An arginine on a helix, its long, positively charged side chain offered to the binder, is the most distinctive feature of this site on the bacterial small ribosomal subunit protein uS5. Near it lie a strand edge with exposed backbone, a patch of nonpolar side chains and two acidic residues. The binder is a nanobody of 113 residues. Its structures and its binding outcomes alike came from computation, not from experiment.

Target, uS5: MRPGFEEVVVNIGRVTKVVKGGRRFRFNALVVVGDKNGTIGFGLGKAKEVPDAIKKAVDDAFKNLIKVNIKGTTIAHDIEHKYNSSRILLRPASEGTGVIAGGSARPVIELAGIKDILTKSLGSNNPYNVVRATVDALSRIKA
Starting nanobody: QVQLQESGGGLVQAGGSLRLSCAASGNNLRYNVMGWYRQAPGKEREFVAAIQINGKTIYADSVKGRFTISRDNAKNTVYLQMNSLKPEDTAVYYCASLSLRYWGQGTQVTVSS

Backbone model:
Amino acid sequence: MRPGFEEVVVNIGRVTKVVKGGRRFRFNALVVVGDKNGTIGFGLGKAKEVPDAIKKAVDDAFKNLIKVNIKGTTIAHDIEHKYNSSRILLRPASEGTGVIAGGSARPVIELAGIKDILTKSLGSNNPYNVVRATVDALSRIKA
Amino acid sequence: QVQLQESGGGLVQAGGSLRLSCAASGNNLRYNVMGWYRQAPGKEREFVAAIQINGKTIYADSVKGRFTISRDNAKNTVYLQMNSLKPEDTAVYYCASLSLRYWGQGTQVTVSS
């Protein structure tokens, strides 16, 4: 873990690979990292064991950090972004509103350091697509 | 501060059952992936089971079909039901927040043959 960053495992999946002679299992992990001060990243890891998959996902997340423009406790303007079949809507909110976000989007927003925001997730609830759409939306917020 | 306290370990004969409990206190666990790990003497800590925010569960191959992880969000507690125990299951069992890298102190499970 890097100093100043937090890590949240958003999803752990199990992948069954059918091969000659039986089934083989691998795990995948989706991780979000962030400093709660406008820097976040996300990553994927695959391994035979869950701890290894998480470690790989954390390493991957730190290779892809992005900056988020935060205005006070919220964001400066509305934004909508789509990745694959997932669409995320983000809207500024007044101080005291809190983070209104479901499932996979919430860790992204919280680890970015946003304290007040309205969000809506439309379409697929696939955790990777939602995390990617949310990160991409945040990266496009103008100062 | 997050604290995790395991209970329910003990000595049991092969084929028997135990139920482990993990009571969590502190903030930031409401939407976390929770899990169990175990460590036998002289071995590295190994993954046992995890339960995701949506309730989906994941198990290590060595325990699948015998162990069941569950969660009671109202009590902020995670459980591990262990059935058909084998001597190979002997270990210290740790509750963990997989997301936040918090570990309990562990509870000893000993399975006699």
């Amino acid at each position: 873990m890097r100093p100043g960053f937090e890590e949240v495992v958003v999803n752990i999946g199990r992948v069954t690979k059918v091969v000659k002679g039986g089934r083989r299992f691998r795990f995948n992990a989706l991780v979000v990292v962030g400093d709660k001060n406008g820097t976040i990243g996300f990553g994927l890891g695959k391994a035979k064991e869950v701890p290894d998959a998480i470690k790989k996902a954390v390493d991957d997340a730190f290779k892809n950090l992005i900056k988020v423009n935060i205005k006070g406790t919220t964001i400066a303007h509305d934004i909508e972004h789509k990745y694959n079949s997932s669409r995320i809507l983000l809207r500024p909110a007044s101080e005291g509103t809190g983070v209104i976000a479901g499932g996979s989007a919430r860790p992204v927003i919280e680890l970015a350091g946003i304290k007040d925001i309205l969000t809506k997730s439309l379409g697929s609830n696939n955790p990777y697509n939602v995390v990617r759409a949310t990160v991409d939306a945040l990266s496009r917020i103008k100062a | 501060q997050v604290q995790l306290q395991e209970s329910g370990g003990g000595l049991v004969q092969a084929g028997g059952s135990l139920r482990l409990s993990c009571a969590a206190s502190g903030n930031n666990l409401r939407y976390n992936v929770m899990g169990w790990y175990r460590q036998a003497p002289g071995k590295e800590r190994e993954f046992v089971a995890a339960i995701q925010i949506n309730g989906k569960t994941i198990y290590a191959d060595s325990v699948k079909g015998r162990f069941t992880i569950s969660r009671d969000n109202a009590k902020n507690t995670v459980y591990l039901q262990m059935n058909s125990l084998k001597p190979e299951d002997t270990a210290v069992y740790y509750c963990a927040s997989l997301s936040l890298r918090y570990w309990g102190q562990g509870t000893q499970v000993t399975v006699s043959s």

Numbering runs sequentially along each chain as shown, not by an antibody scheme. The arginine is the target's Arg106, and in the starting design the binder's Tyr31, in CDR1, packed against it. Val33, also in CDR1, lay on the target's Val9. In CDR2, Gln52 hydrogen-bonded to the backbone of the target's Ile12, and Ile58 packed on Ile12, Gly13 and Phe27. The framework residue Phe47 met the target's Phe27 and Val50, while Asp61 formed a salt bridge with its Arg14. In CDR3, Ser99 hydrogen-bonded to the backbone of the target's Val9, and Arg101 paired with its Glu7.

Binding affinity following Val33Thr and Arg101Met was predicted to turn out much higher, so this variant became the working design. Thr33 kept the packing on the target's Val9 and added a hydrogen bond to that residue's backbone. Met101 gave up the salt bridge with Glu7 but packed on the target's Met1, Glu6 and Glu7, and the binder's Leu98 gained contacts with Val9, Ile12 and Ile54. A polar group facing exposed backbone probably helped, though the two substitutions were not separated.

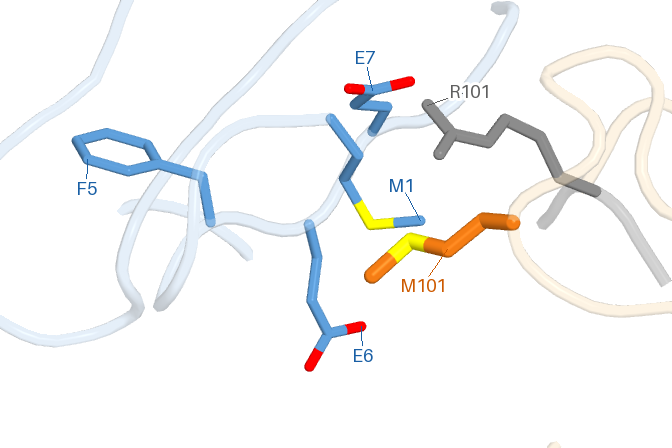
Arg101Met in the binder, with the old side chain gray, the new one orange and the target's Met1, Phe5, Glu6 and Glu7 blue. Here and below, any dashes link polar atoms that lie close in one sampled model; a bond that most other predictions lack is treated as absent in the text.

Variant Tyr59Asp with Ser99Glu: predicted target affinity versus the working design was far lower, and the working design was kept. Tyr59, at the end of CDR2, had only grazed the target's Arg14, and Ser99 had sat lightly against Glu7, Val9 and Ile54. The model gave no trustworthy placement for the variant, so its new contacts cannot be described. Glutamate is larger than serine and would bring negative charge near the target's Glu7, a plausible cost. Asp59 should have suited Arg14, so charge there does not explain the result.

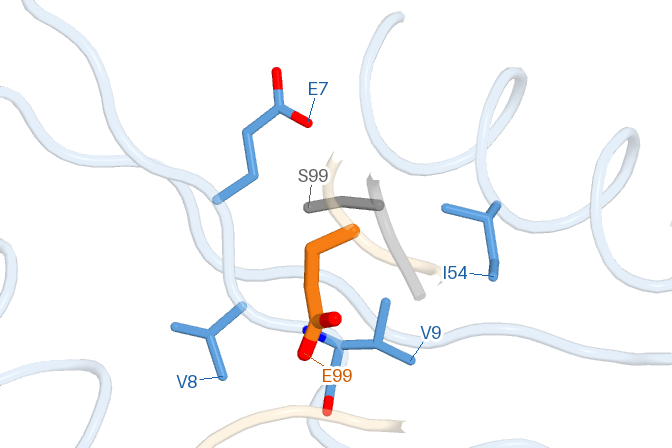
Ser99Glu in CDR3 of the binder, beside the target's Glu7, Val8, Val9 and Ile54.

Ser99Thr and Tyr102Phe, applied to this binder, were predicted to yield a far looser binder of the target, and neither was carried forward. Both sit in CDR3. Threonine keeps serine's hydroxyl but adds bulk, while phenylalanine keeps tyrosine's ring but loses the hydroxyl. Tyr102 had hydrogen-bonded to the target's Glu6, which phenylalanine's side chain cannot do. The modelled complex was too uncertain to show what replaced these contacts, or which change mattered more.

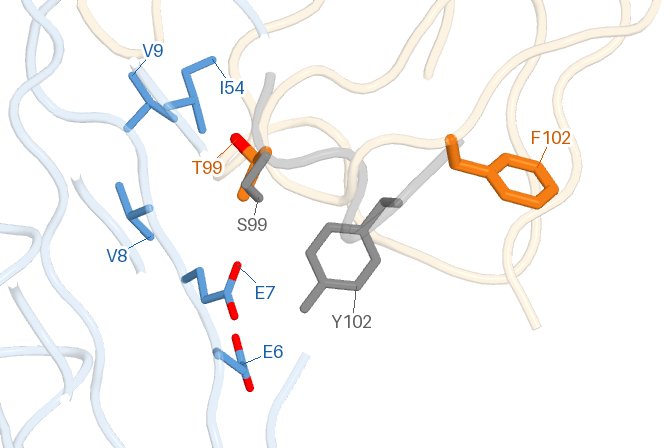
Ser99Thr and Tyr102Phe in the binder's CDR3, near the target's Glu6, Glu7, Val8, Val9 and Ile54.

Given Tyr31Ile and Ile58Leu, the variant was expected to fall far short of the working design in binding the target, so it was set aside. Here the predicted complex could be read. Tyr31 had packed on the target's Arg106 and hydrogen-bonded to it; Ile31 held no lasting contact. Leu58 still packed on Ile12 and Phe27 and also reached Arg14, while the binder's Phe47 lost its contact with Pro51. The missing aromatic ring and hydroxyl at position 31 are the likelier reason, but the pairing leaves some doubt.

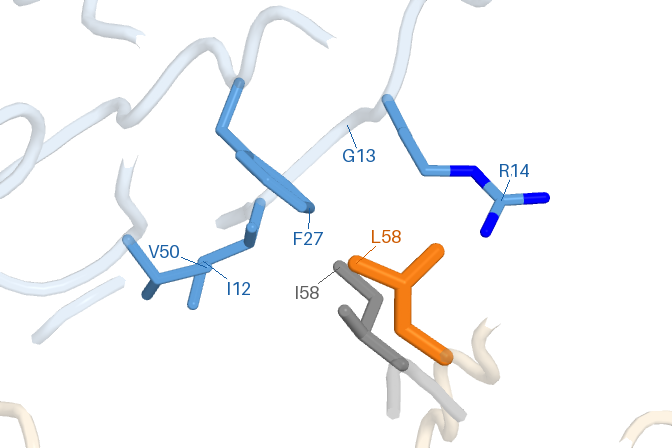
Ile58Leu in the binder's CDR2, with the target's Ile12, Gly13, Arg14, Phe27 and Val50.

Note on Gln52Asn and Met101Lys: together they were predicted to leave affinity for the target about as it was, and the working design stayed in place. Asn52 kept the hydrogen bond to the backbone of the target's Ile12 and added one to Asn11. Lys101 lost methionine's packing on Met1, Glu6 and Glu7, and the binder's Tyr102 lost its hydrogen bond to Glu6. The gain at 52 may have offset the losses in CDR3, or those losses may have mattered little; the pair cannot say which.

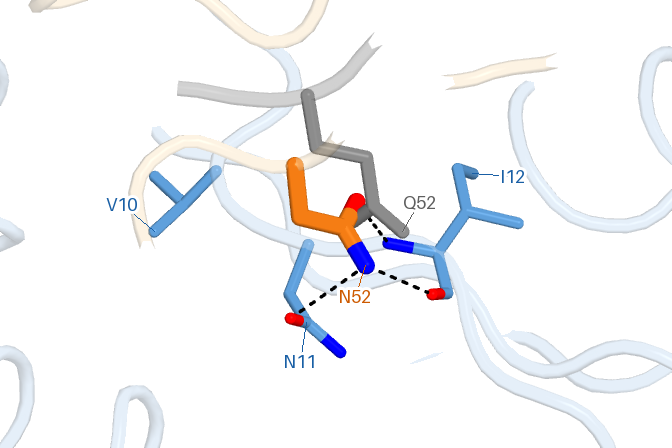
Gln52Asn in the binder's CDR2, near the target's Val10, Asn11 and Ile12.

Tyr31Ile and Ser99Thr were evaluated for their effect on binding to the target, and the computed call was strongly unfavorable; the working design was unchanged. Isoleucine again removed the ring and hydroxyl that had met the target's Arg106. Threonine again put a larger side chain where Ser99 had rested lightly by Glu7, Val9 and Ile54. With no reliable docked arrangement, the new contacts remain unknown. Loss of the aromatic contact with the arginine is a reasonable suspect, though not an isolated one.

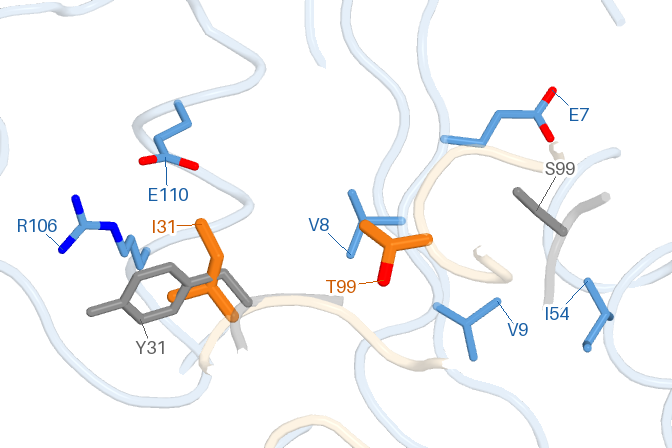
Ser99Thr and Tyr31Ile, with the variant laid onto the earlier design's pose, beside the target's Glu7, Val8, Val9, Ile54, Arg106 and Glu110.

Binding affinity following Ile53Ala and Tyr102Arg was predicted to turn out much lower, and both substitutions were dropped. Ile53, in CDR2, had lightly touched the target's Val8, Val9, Val10, Gly103 and Pro107, a mostly nonpolar setting. Alanine is smaller and offers less nonpolar surface. Arg102 replaced the tyrosine that had hydrogen-bonded to Glu6, and its positive charge might have been expected to suit that acid. The prediction settled on no dependable pose, so the contacts cannot apportion the loss.

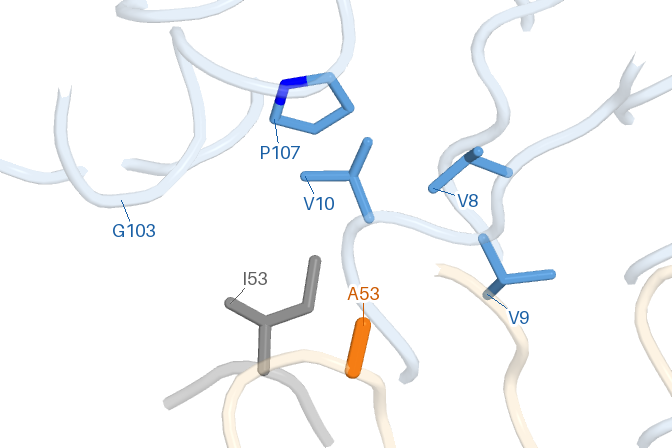
Ile53Ala in the binder's CDR2, facing the target's Val8, Val9, Val10, Gly103 and Pro107.

Variant Ile53Gly with Ile58Leu: predicted target affinity versus the working design was far lower, which left the working design standing. Glycine stripped position 53 of its side chain, and with it the nonpolar surface near the target's Val10 and Pro107. Leu58 was a gentle change of shape at a residue that had packed on Ile12 and Phe27. The variant's position on the target was not predicted with confidence. The glycine is the more drastic change chemically, but its share was not tested alone.

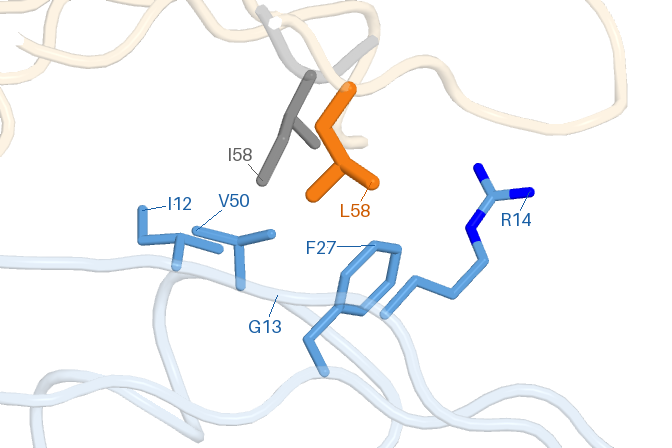
Ile58Leu in the binder's CDR2, with the target's Ile12, Gly13, Arg14, Phe27 and Val50.

Met101Phe and Tyr102Ser, applied to this binder, were predicted to yield a far looser binder of the target, and the working design remained as before. Met101 had packed on the target's Met1, Glu6 and Glu7; phenylalanine is also nonpolar, but bulkier and more rigid. Ser102 retained a hydroxyl while losing tyrosine's ring. That lost ring may have hurt, but the model could not place the variant firmly, and the two neighboring changes cannot be told apart.

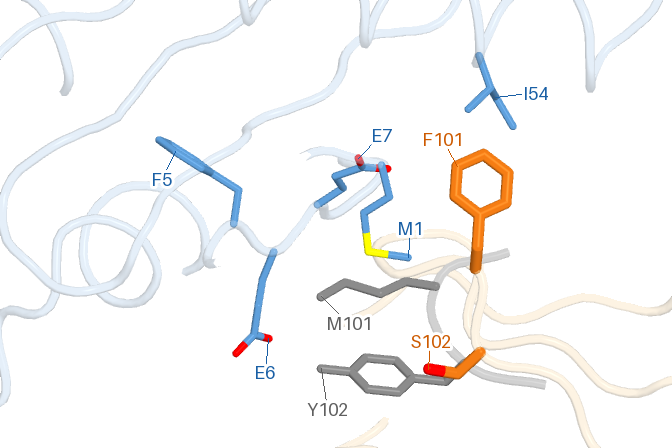
Met101Phe and Tyr102Ser, with the variant laid onto the earlier design's pose, near the target's Met1, Phe5, Glu6, Glu7 and Ile54.

Given Tyr59Pro and Tyr102His, the variant was expected to fall far short of the working design in binding the target, and it was not adopted. Tyr59 had made only a marginal approach to the target's Arg14, so the known contacts do not account for a large loss there. Proline is rigid and could have disturbed the local backbone. Histidine is aromatic and polar, yet smaller than the tyrosine that had bonded to Glu6. No credible bound pose emerged to decide between these possibilities.

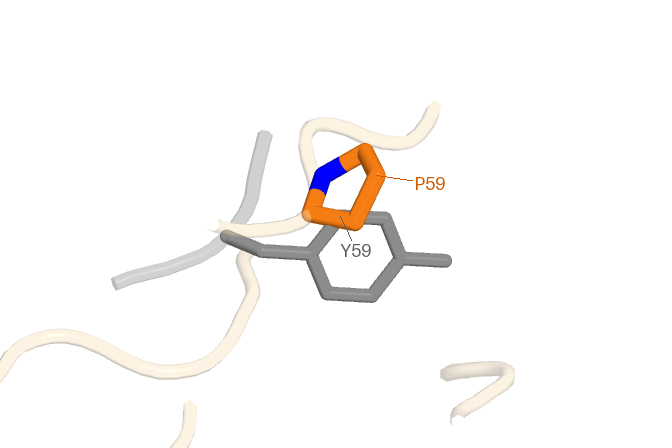
Tyr59Pro at the end of the binder's CDR2, where no target residue is close enough to be drawn.

Note on Ser99Ile and Tyr102Lys: together they were predicted to weaken affinity for the target greatly, and neither entered the working design. Isoleucine replaced a small polar side chain near the target's Glu7, Val9 and Ile54 with a larger nonpolar one. Lysine removed the ring at 102, although its charge is opposite to that of Glu6. Extra bulk at 99 is one plausible cause; an unsettled model of the complex leaves it unproven.

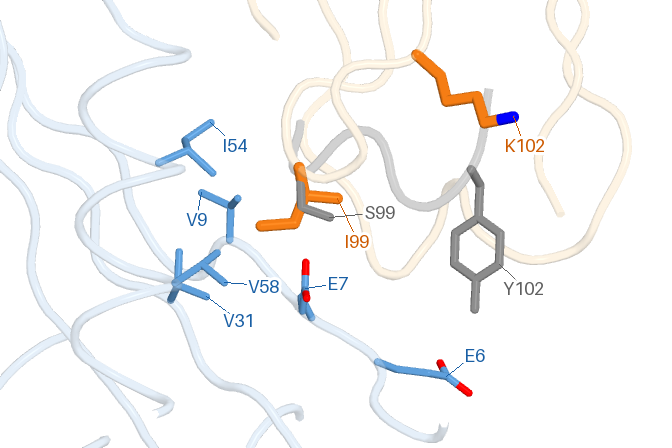
Ser99Ile and Tyr102Lys in the binder's CDR3, near the target's Glu6, Glu7, Val9, Val31, Ile54 and Val58.

Asn32Ile and Gln52Phe were evaluated for their effect on binding to the target, and the computed call was strongly unfavorable, so the working design held. Asn32, in CDR1, had only brushed the target's Val8. Gln52 had packed on Ile12 and hydrogen-bonded to its backbone, a bond that phenylalanine's side chain cannot form. The bulk of the new ring may also have fitted poorly. The complex was not modelled reliably enough to separate these effects or to clear Ile32 of blame.

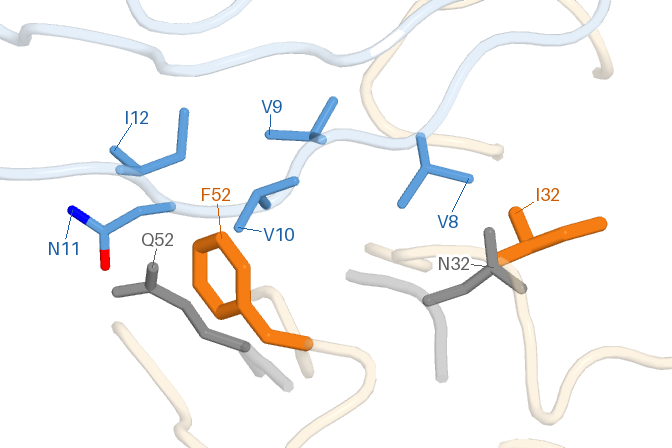
Gln52Phe and Asn32Ile in the binder, with the target's Val8, Val9, Val10, Asn11 and Ile12.

Binding affinity following Tyr31Ile and Gln52Asn was predicted to turn out much lower, and the working design carried on unaltered. Asn52 had already appeared beside Met101Lys with no predicted net loss, whereas Ile31 again took away the ring and hydroxyl facing the target's Arg106. That comparison points toward position 31, as an inference rather than proof. The prediction offered no firm pose in which to check the contacts.

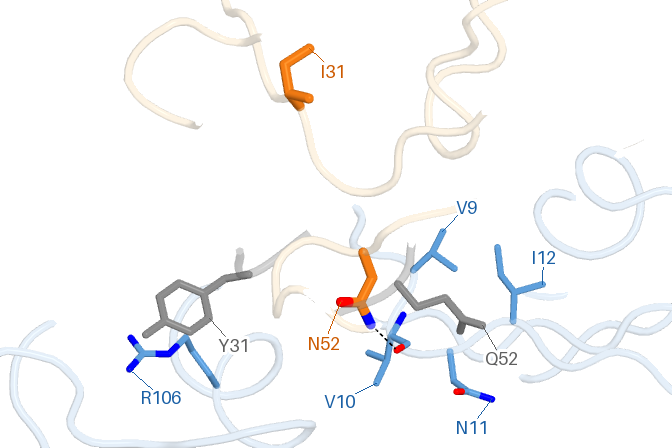
Gln52Asn and Tyr31Ile in the binder, with the target's Val9, Val10, Asn11, Ile12 and Arg106.

Variant Tyr59Ser with Tyr102Gly: predicted target affinity versus the working design was far lower, and the substitutions were discarded. This complex was readable. The backbone of Ser59 hydrogen-bonded to the target's Arg14, and the binder's Ile58 gained packing on Gly13 and Arg14. Gly102, however, touched nothing steadily, and Met101 lost its packing on Met1, Glu6 and Glu7. The absent tyrosine side chain is a likely contributor, but the contacts do not fully explain so large a drop.

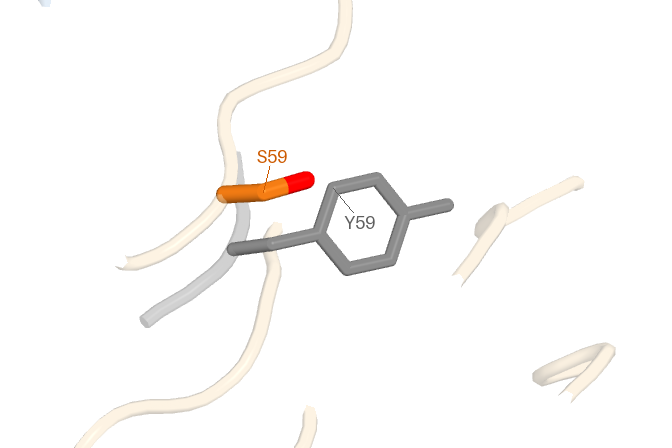
Tyr59Ser at the end of the binder's CDR2, where no target residue is close enough to be drawn.

Ile53Tyr and Ser99His, applied to this binder, were predicted to yield a far looser binder of the target, and the working design was retained. Tyr53 was much larger than the isoleucine that had nestled near the target's Val8, Val9, Val10, Gly103 and Pro107. His99 was likewise larger than serine. Crowding at either place would be a fair inference, but the variant had no well-defined predicted placement to confirm it.

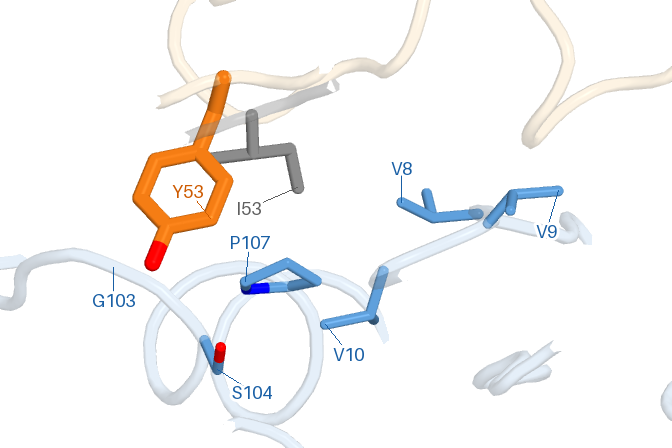
Ile53Tyr, with the variant laid onto the earlier design's pose, near the target's Val8, Val9, Val10, Gly103, Ser104 and Pro107.

Given Tyr31Ala and Asn32Glu, the variant was expected to fall far short of the working design in binding the target, and it went no further. Alanine left almost no side chain to meet the target's Arg106, where tyrosine had both packed and hydrogen-bonded. Glu32 placed a charge where asparagine had skimmed the nonpolar Val8. Either could have contributed, and the uncertain model does not assign the loss.

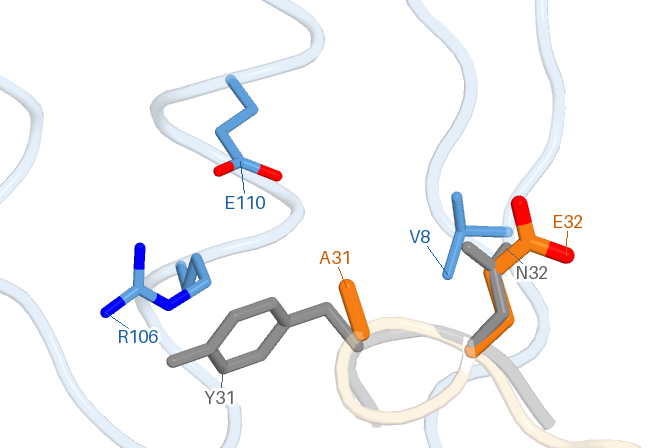
Tyr31Ala and Asn32Glu in the binder's CDR1, near the target's Val8, Arg106 and Glu110.

Note on Thr33Ser and Gln52Thr: together they were predicted to improve affinity for the target, and the variant became the new working design. Ser33 preserved both the packing on the target's Val9 and the hydrogen bond to its backbone. Thr52 lost glutamine's hydrogen bond to Ile12 and made only slight contact with Val10, Asn11 and Ile12. Elsewhere in CDR2, however, Asn54 hydrogen-bonded to the target's Ser104 and Lys56 to the backbone of Ile12. Smaller side chains may have let the loop settle differently. Leu98 lost its contacts with Ile12 and Ile54, and Tyr102 its bond to Glu6, so the gain came despite losses.

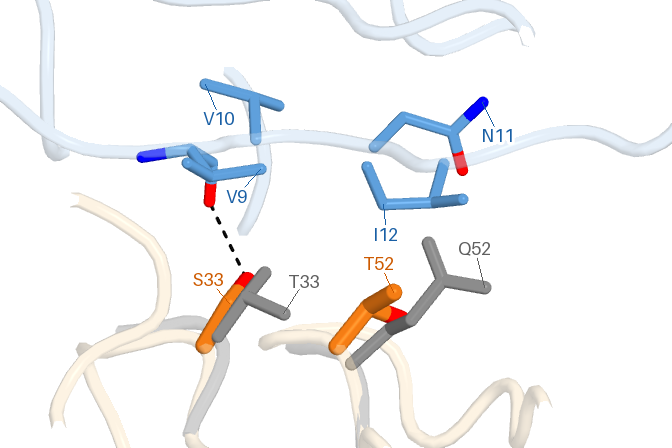
Thr33Ser and Gln52Thr in the binder, with the target's Val9, Val10, Asn11 and Ile12.

Tyr31Glu and Ser33Ile were evaluated for their effect on binding to the target, and the computed call was strongly unfavorable; the working design was left as it stood. Glu31 carried a charge opposite to that of the target's Arg106, but gave up the aromatic ring that had packed there. Ile33 could not make serine's hydrogen bond to the backbone of Val9. Both losses are plausible causes, and without a dependable pose they cannot be weighed separately.

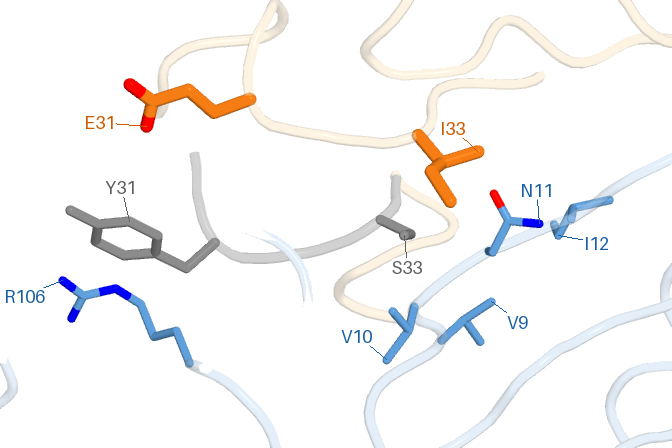
Ser33Ile and Tyr31Glu in the binder's CDR1, with the target's Val9, Val10, Asn11, Ile12 and Arg106.

The best design overall was therefore the one that introduced Thr33Ser and Gln52Thr while keeping Arg101Met. It was predicted to bind far better than the starting nanobody, through an interface modelled with confidence.

Best design: QVQLQESGGGLVQAGGSLRLSCAASGNNLRYNSMGWYRQAPGKEREFVAAITINGKTIYADSVKGRFTISRDNAKNTVYLQMNSLKPEDTAVYYCASLSLMYWGQGTQVTVSS

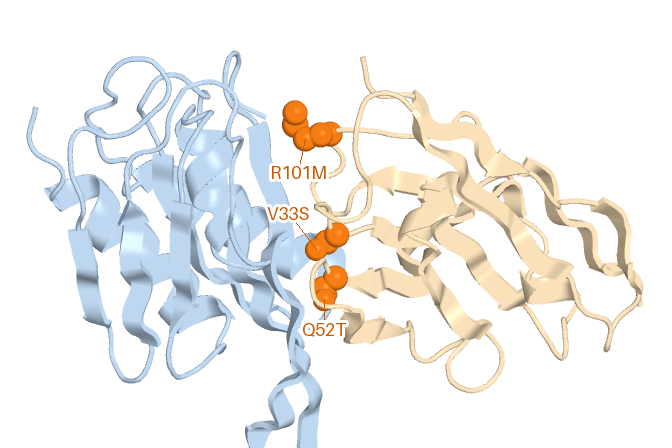
The whole complex, target pale blue and binder pale orange, with orange spheres marking the side chains that differ from the start, Ser33, Thr52 and Met101.

For this target, the predictions favored an aromatic side chain at binder position 31, to pack on the target's Arg106. Isoleucine, alanine and glutamate there all went with large predicted losses, though always beside another substitution. Position 33 favored a small hydroxyl side chain that could both pack on the target's Val9 and bond to its backbone; isoleucine appeared only in a failed pair.

In CDR2, isoleucine was the best-supported choice at 53, near the target's Val10 and Pro107, since smaller and larger replacements both accompanied losses. Isoleucine at 58 suited Ile12 and Phe27, and leucine was never tested alone. Position 52 was more forgiving: asparagine was tolerated in one pair and threonine belonged to the best design, but phenylalanine came with a loss. Asn54 and Lys56 were worth keeping for their polar contacts, as was the framework's Asp61 for its salt bridge with the target's Arg14.

In CDR3, serine at 99 was favored over every larger side chain tried, again only in pairs. Tyrosine at 102 was also best kept, but not simply for its bond to the target's Glu6, which was absent from the best design. Methionine at 101 suited Met1 and Glu6, although lysine was tolerated in one pair. The predictions thus advised against removing the ring at 31, enlarging 99 or reshaping 53, and Tyr59 was best left alone even though its contacts did not explain why.